Target, the putative N-acetyltransferase YsnE from Alphaproteobacteria: MVELVQAEEEAQLEAVRTLMRGFVEWHLERHNEYVSLIRKYFDPVKFEAELADLPGAFRPPGGRLYLAVEDGEALGCIALQDLGDGVCEMKRLFVAPGHHGRGLGRLLALRVIEEAVAIGYHTMRLDTGPKQAEAQGLYTRLGFRRIDPYYELDPEMRDWLIFMERDLTAPVVDRA

Starting design, a 63-residue minibinder: MTEKEKAIAYAQEVLDAVKAGDKEKLAKINFQSIDGTKLRQIVLDNFSPEDAEIILDAVDDLV

Predicted structure:
Amino acid sequence: MVELVQAEEEAQLEAVRTLMRGFVEWHLERHNEYVSLIRKYFDPVKFEAELADLPGAFRPPGGRLYLAVEDGEALGCIALQDLGDGVCEMKRLFVAPGHHGRGLGRLLALRVIEEAVAIGYHTMRLDTGPKQAEAQGLYTRLGFRRIDPYYELDPEMRDWLIFMERDLTAPVVDRA
Amino acid sequence: MTEKEKAIAYAQEVLDAVKAGDKEKLAKINFQSIDGTKLRQIVLDNFSPEDAEIILDAVDDLV
């Protein structure tokens, strides 16, 4: 059975680091036409510093860094961070390629939405990049809608990234 | 190719990879220019309920 745990122990944090590096590599391979934009978004120096400092912005009480585990194996991750003023951000959703096909992406996203509600956030935001029909479809079904960018971007990144938000005072949208 | 035809072709490729247990293929399925907001309905309209569930569960993991 899949369990979702807050990554706290060093072994769990190292599993998250492995997943997050795999996420970047998977996107670079899958979206090779956007390599420069992906590397700008995941600047290698800043990204490795973030990994070294985990849980970083994702630490309790306002943040979460969830690891999906089954039989001691890490299957995927997701993170939540506080943006201030009752607003949070979903980040770093990834399912390891060896574990695709099980609906883990939806499971992870629903859990972090439920946790954000339990913490008391009223709004959840995300950016998604590169632009992907799968991610956009999932987030739309979970009640997110497109919005204008909520942080400063240069024109190239603004044209490339999609920003979405969801009202957390509304019920969790179920799968049809 | 229309957006609908692209979505059906993509969904079929996902379904075939899942049924074959081909994790490498599933991870490498090429992203097409498809409107993700319409994908679910197109899958529901063009695949059996059983196959649609398989496709949509897999697609949610390709994030």

The site centers on a target loop running from Leu93 to Gly103 and the helix that begins at Leu104. It is flanked by helical stretches carrying Trp26 and Arg30, and Glu134 through Arg141. The starting binder brings its fourth helix and C-terminal tail to this site, with further contacts from its other three helices. All structures and outcomes here are computed rather than measured, so every effect on binding is a prediction. Each mutant is compared with the parent sequence, the best design up to that point.

## Mutant 1: V63Y

When V63Y is applied, contact with the target is predicted to weaken greatly. The binder's terminal Val63 rests against target Leu93 and Ala135, whereas the tyrosine mutant cannot be placed reliably on the target. This nonpolar spot probably lacks room for a large aromatic ring. Val63 stays.

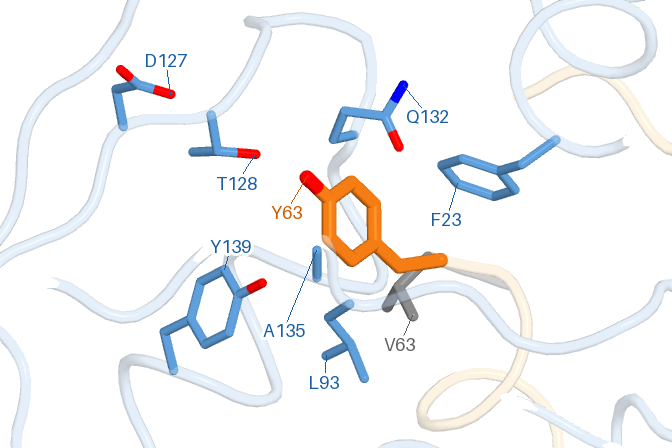
V63Y, with the old side chain in gray, the new one in orange and target residues, including Leu93 and Ala135, in blue. Only one of the repeated predictions is pictured each time, with dashes for its possible hydrogen bonds; the description keeps to bonds found in a majority of the models.

## Mutant 2: A17L

The predicted effect of A17L on binding is favorable. Neither residue makes steady contact with the target from this position in helix 1, although binder Asp57 now lies against target Gly103. Leucine may alter the binder's internal packing, but the contacts offer no direct explanation. A17L joins the parent sequence.

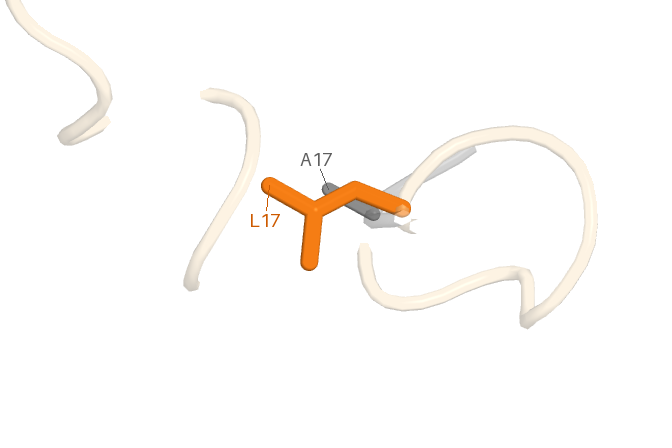
A17L, with no target residue near enough to be shown.

## Mutant 3: D61N

After D61N, the binder is expected to bind much more loosely. Asp61, in helix 4, nestles among target Val95, His100, Gly103 and Leu104 and hydrogen bonds to the backbone from Gly101 through Gly105. With asparagine, no dependable binding arrangement emerges.

Backbone NH groups at the start of a helix are well suited to holding an anion. Asparagine is similar in size but neutral, and it replaces an acceptor oxygen with a donor, which likely spoils the match. Asp61 is retained.

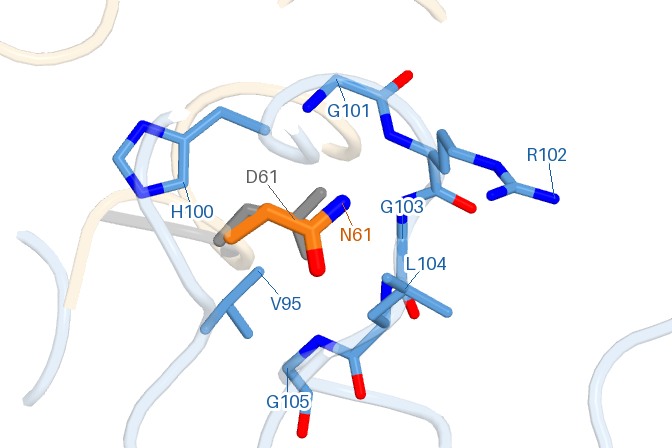
D61N overlaid on the parent's pose, beside target Val95 and His100 through Gly105.

## Mutant 4: R40G

Judged against the parent sequence, the R40G mutant's modeled hold on the target is much firmer. Arg40, in helix 3, presses against target Arg141, bringing like charges together, while glycine only grazes it. Binder Gly36 gains a backbone hydrogen bond to target Gln136, and binder Leu56 and Val63 meet target Arg141 and Phe94, respectively. Relief of repulsion is a plausible cause, though reduced bulk may also contribute. R40G is carried forward.

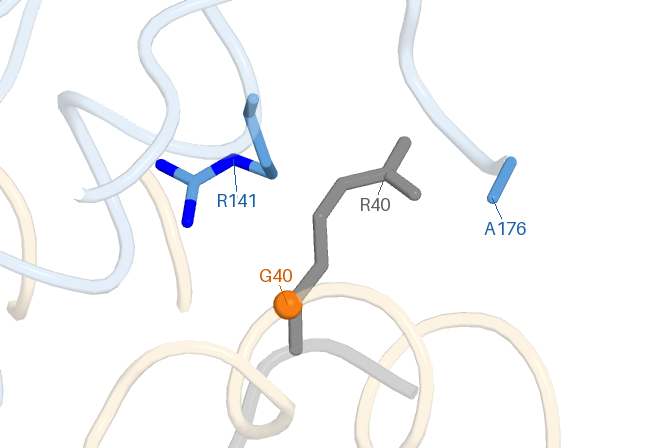
R40G, with target Arg141 and Ala176.

## Mutant 5: D35N and L56F

When D35N and L56F are applied, predicted binding stays about the same. Binder loop residue 35 gives up a marginal contact with target Gln136, and phenylalanine in helix 4 lies against target Arg141 as leucine does. Binder Thr37 loses touch with target Thr140. Either hydrophobic side chain seems acceptable at position 56, but neither mutation is kept.

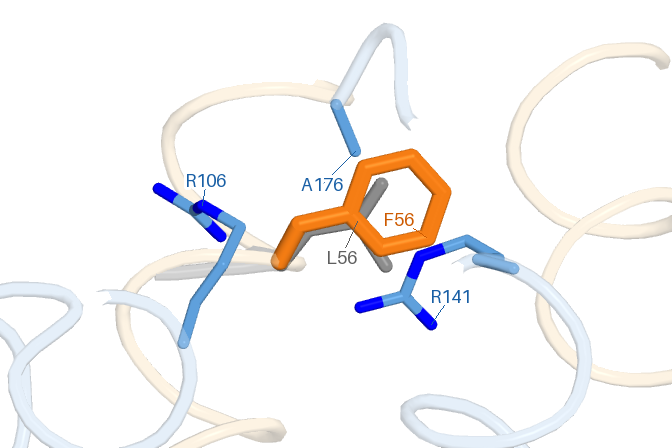
L56F, with target Arg106, Arg141 and Ala176.

## Mutant 6: K6L

The computed effect of K6L is neutral for binding. Neither lysine nor leucine steadily engages the target from this helix 1 position, and the contact between binder Leu56 and target Arg141 disappears without evident cost. The parent sequence is unchanged.

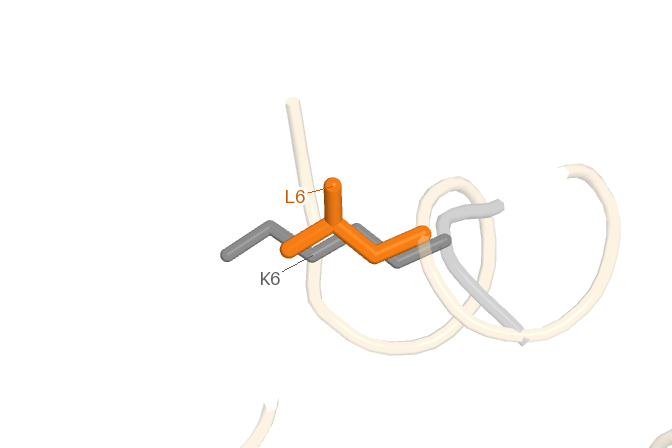
K6L, with no target residue within drawing range.

## Mutant 7: Y10H and D61A

After Y10H and D61A, the binder is predicted to bind far more loosely. In helix 1, Tyr10 touches and hydrogen bonds to target Glu134, but histidine does neither. Ala61 bonds to target Gly101 through Gly103 only by its backbone. The binder shifts, its second helix losing target Trp26, Pro97 and His100 while its Phe31 and Gln32 reach target Glu134 and His31.

Given D61N, the missing carboxylate is a likely cause, although the two mutations are not separated here. Both are dropped.

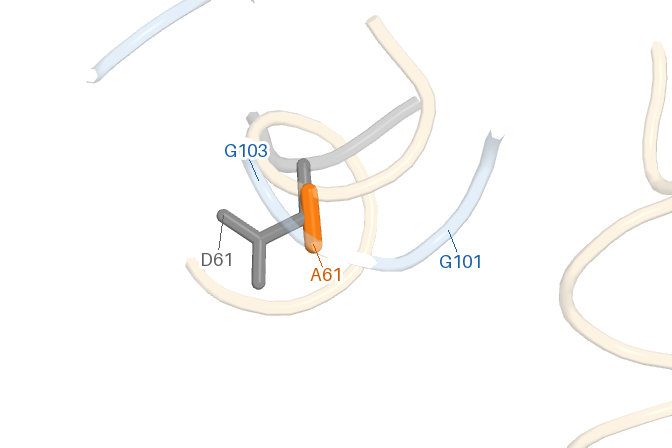
D61A, with the parent binder overlaid on the new pose, near target Gly101 and Gly103.

## Mutant 8: D60Q and L62A

Relative to the parent sequence, the mutant with D60Q and L62A has a far looser predicted hold. Asp60, in helix 4, forms a salt bridge with target Arg141; glutamine reduces this to a hydrogen bond while still touching target Leu138. In the tail, alanine preserves the contacts of Leu62 with target Trp26 and Glu134 but no longer reaches His100. Binder Leu56 also leaves target Arg141, and binder Val63 gains a backbone hydrogen bond to target His27.

Lost charge pairing, lost nonpolar surface or both could be responsible. Neither mutation is adopted.

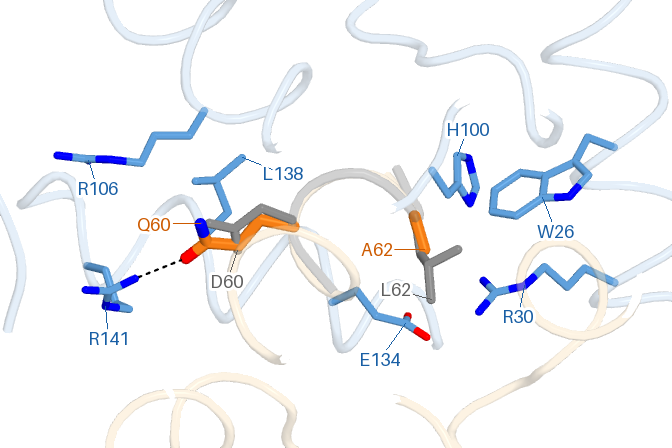
D60Q and L62A, with target residues including Trp26, His100, Glu134, Leu138 and Arg141.

## Mutant 9: V14A

When V14A is applied, contact with the target is expected to strengthen. Position 14, in helix 1, has no steady target partner before or after. Binder Phe31 gains contact with target Glu134, while binder Ala27 loses its backbone hydrogen bond to target Trp26. This exchange does not clearly explain the gain. V14A enters the parent sequence.

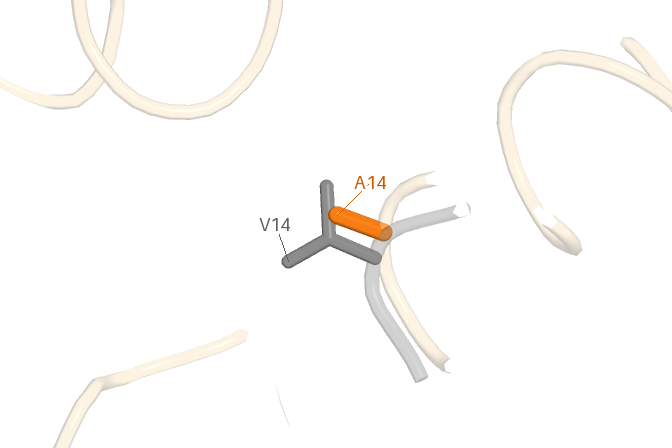
V14A, with no target residue close enough to appear.

## Mutant 10: L44K

The modeled effect of L44K on binding is neutral. Leu44, in helix 3, only brushes target Arg175, and lysine makes no lasting contact, so little appears to be at stake here. Leu44 remains.

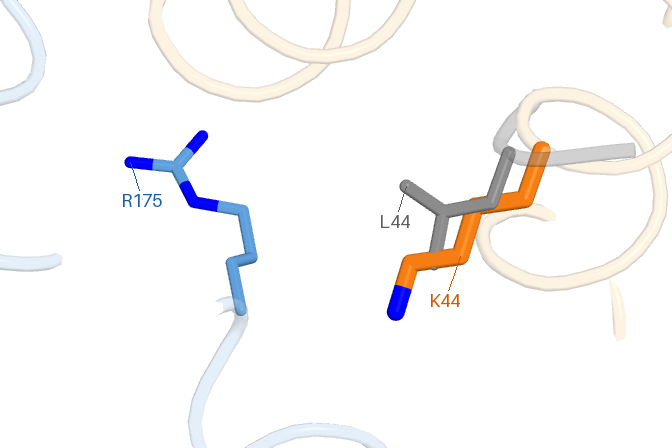
L44K, with target Arg175.

## Mutant 11: K6L and A9K

After K6L and A9K, the binder is predicted to bind more tightly. Neither helix 1 position steadily touches the target in either form, yet the interface changes. Binder Ala27 gains a backbone hydrogen bond to target Arg30, and binder Gln32 hydrogen bonds to target His31 and meets Lys131. Binder Tyr10 releases target Glu134, and binder Phe31 leaves target Ala133.

The effect is presumably indirect. K6L alone is neutral in an earlier parent, but A9K is not tested alone, so the gain belongs to the pair. Both are carried forward.

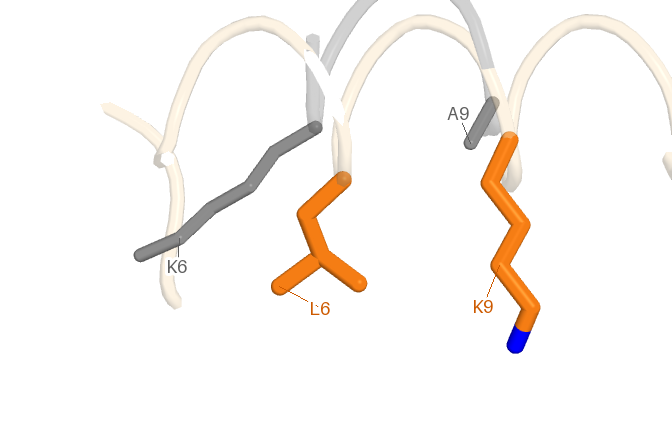
K6L and A9K, with no target residue near enough to be drawn.

## Mutant 12: N30M

Judged against the parent sequence, the N30M mutant's computed hold is much looser. Binder loop residue Asn30 hydrogen bonds to both the backbone and side chain of target Arg30, whereas methionine merely lies against it. The binder shifts, losing its helix 2 contacts with target Arg30, Pro97 and His100 and gaining others with target Gln136 and Arg146. The asparagine amide, whose bonds methionine cannot reproduce, probably helps set the binder's orientation. Asn30 is kept.

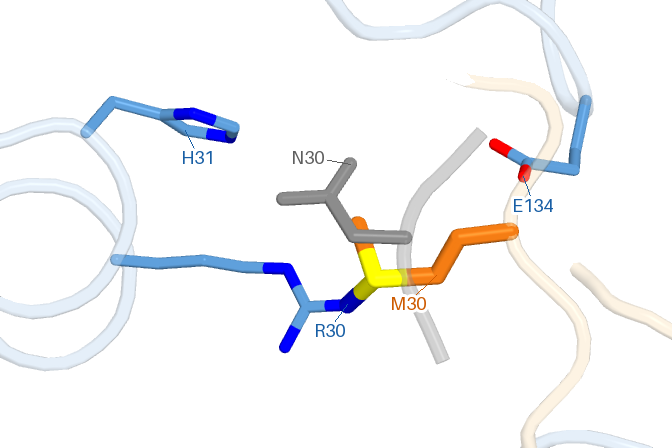
N30M, with target Arg30, His31 and Glu134.

## Mutant 13: D61E

When D61E is applied, binding is predicted to weaken sharply. Glutamate keeps the charge but loses the side-chain hydrogen bonds of Asp61, leaving backbone bonds to target Gly101 through Gly103 and a contact with Gly103. Binder helix 2 again loses target Arg30, Pro97 and His100, as contacts form with target Gln136 and Arg146. An extra methylene apparently prevents the carboxylate from seating in the loop. The parent sequence keeps Asp61.

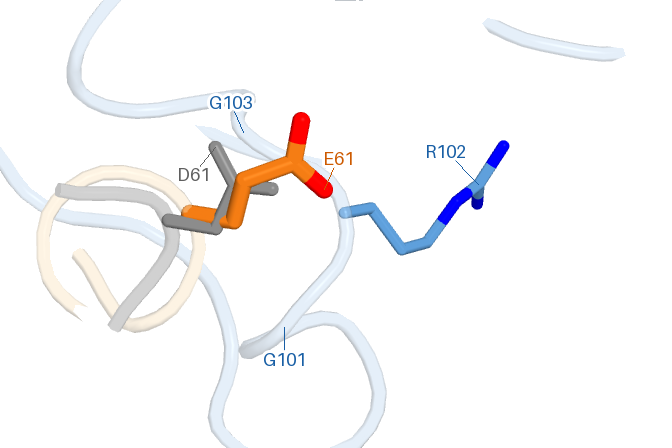
D61E, with the parent binder superimposed on the new pose, beside target Gly101, Arg102 and Gly103.

## Mutant 14: L17A

The predicted effect of L17A, which restores the starting residue, is neutral. Position 17 still has no steady target contact. Binder Asp57 gains a salt bridge with target Arg106, and binder Ala27 loses target Pro97. The earlier benefit of leucine may depend on the surrounding sequence, which has since changed. Leu17 stays.

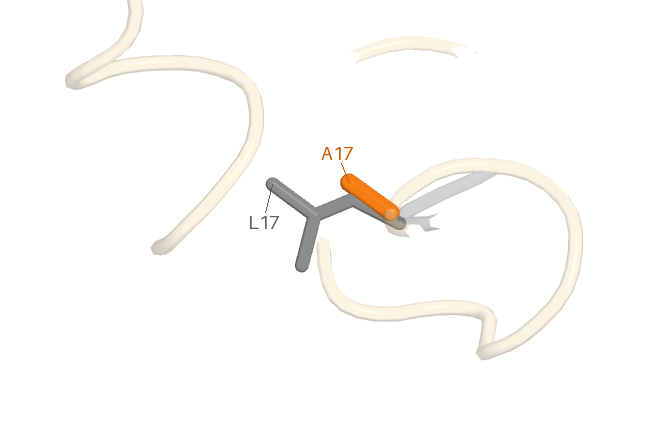
L17A, with no target residue close enough to be shown.

## Mutant 15: V59H

After V59H, the binder is expected to bind more loosely. Both residues lie against target Glu134 from helix 4. With histidine, binder Tyr10 regains target Glu134, but binder Phe31 loses its backbone hydrogen bond to that residue. Binder Ala27 and Asn30 each lose a hydrogen bond to target Arg30, with Ala27 turning to target Trp26. The larger, more polar ring may unsettle these neighboring contacts. Val59 is retained.

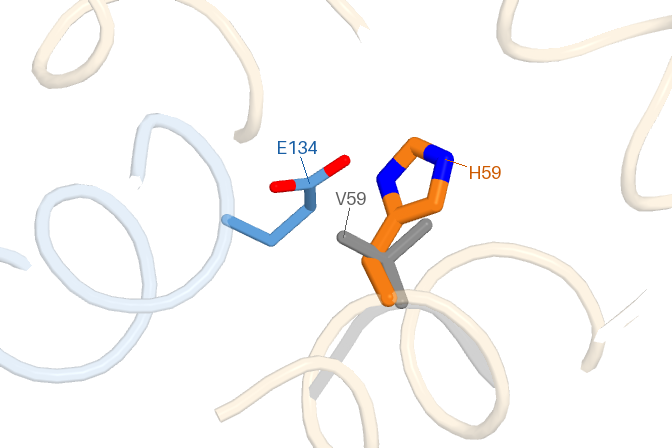
V59H, with target Glu134.

## Mutant 16: I34M

Compared with the parent sequence, the I34M mutant has a looser modeled hold. Both side chains only skim target Ala133, so the contacts do not explain the loss. Branched isoleucine may better support the binder loop in which it sits. The mutation is not kept.

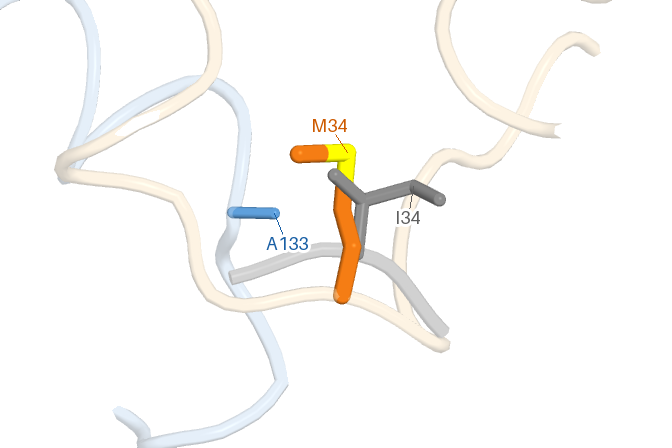
I34M, with target Ala133.

## The resulting design and the target's preferences

The best design carries K6L, A9K, V14A, A17L and R40G. It is predicted to bind far better than the starting design, with a confidently modeled interface.

Final sequence: MTEKELAIKYAQEALDLVKAGDKEKLAKINFQSIDGTKLGQIVLDNFSPEDAEIILDAVDDLV

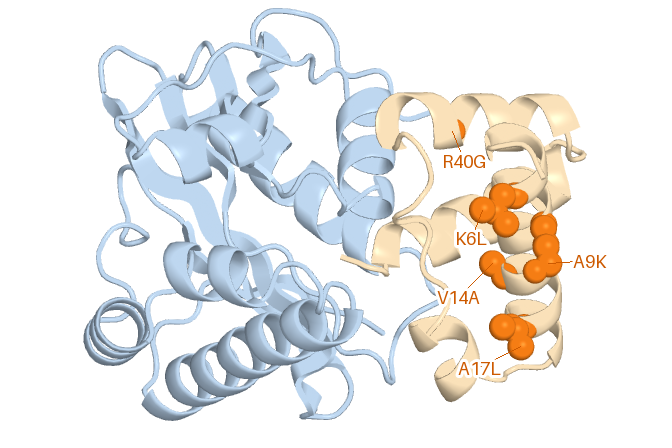
The whole final complex, with the target in pale blue, the binder in pale orange and side chains that differ from the start as orange spheres.

The predictions most clearly favor aspartate at binder position 61, where a short, charged side chain meets the target backbone from Gly101 to Gly105. Around it, they favor compact nonpolar residues: Val59 against target Glu134, and Val63 against target Leu93 and Ala135. Acidic Asp60 opposite target Arg141 and hydrophobic Leu62 against target Trp26 and His100 are also preferred, though tested only together. In the binder's central loop, the models favor a hydrogen-bonding Asn30 facing target Arg30, and isoleucine over methionine at 34.

At binder position 40, the predictions prefer small, uncharged glycine to an arginine beside target Arg141. They also argue against neutralizing or lengthening Asp61, placing bulky rings at 59 or 63, and removing the amide at 30. Binder positions 35, 44 and 56 appear tolerant of the mutations tried, while helix 1 can improve predicted binding through residues that make no steady contact with the target.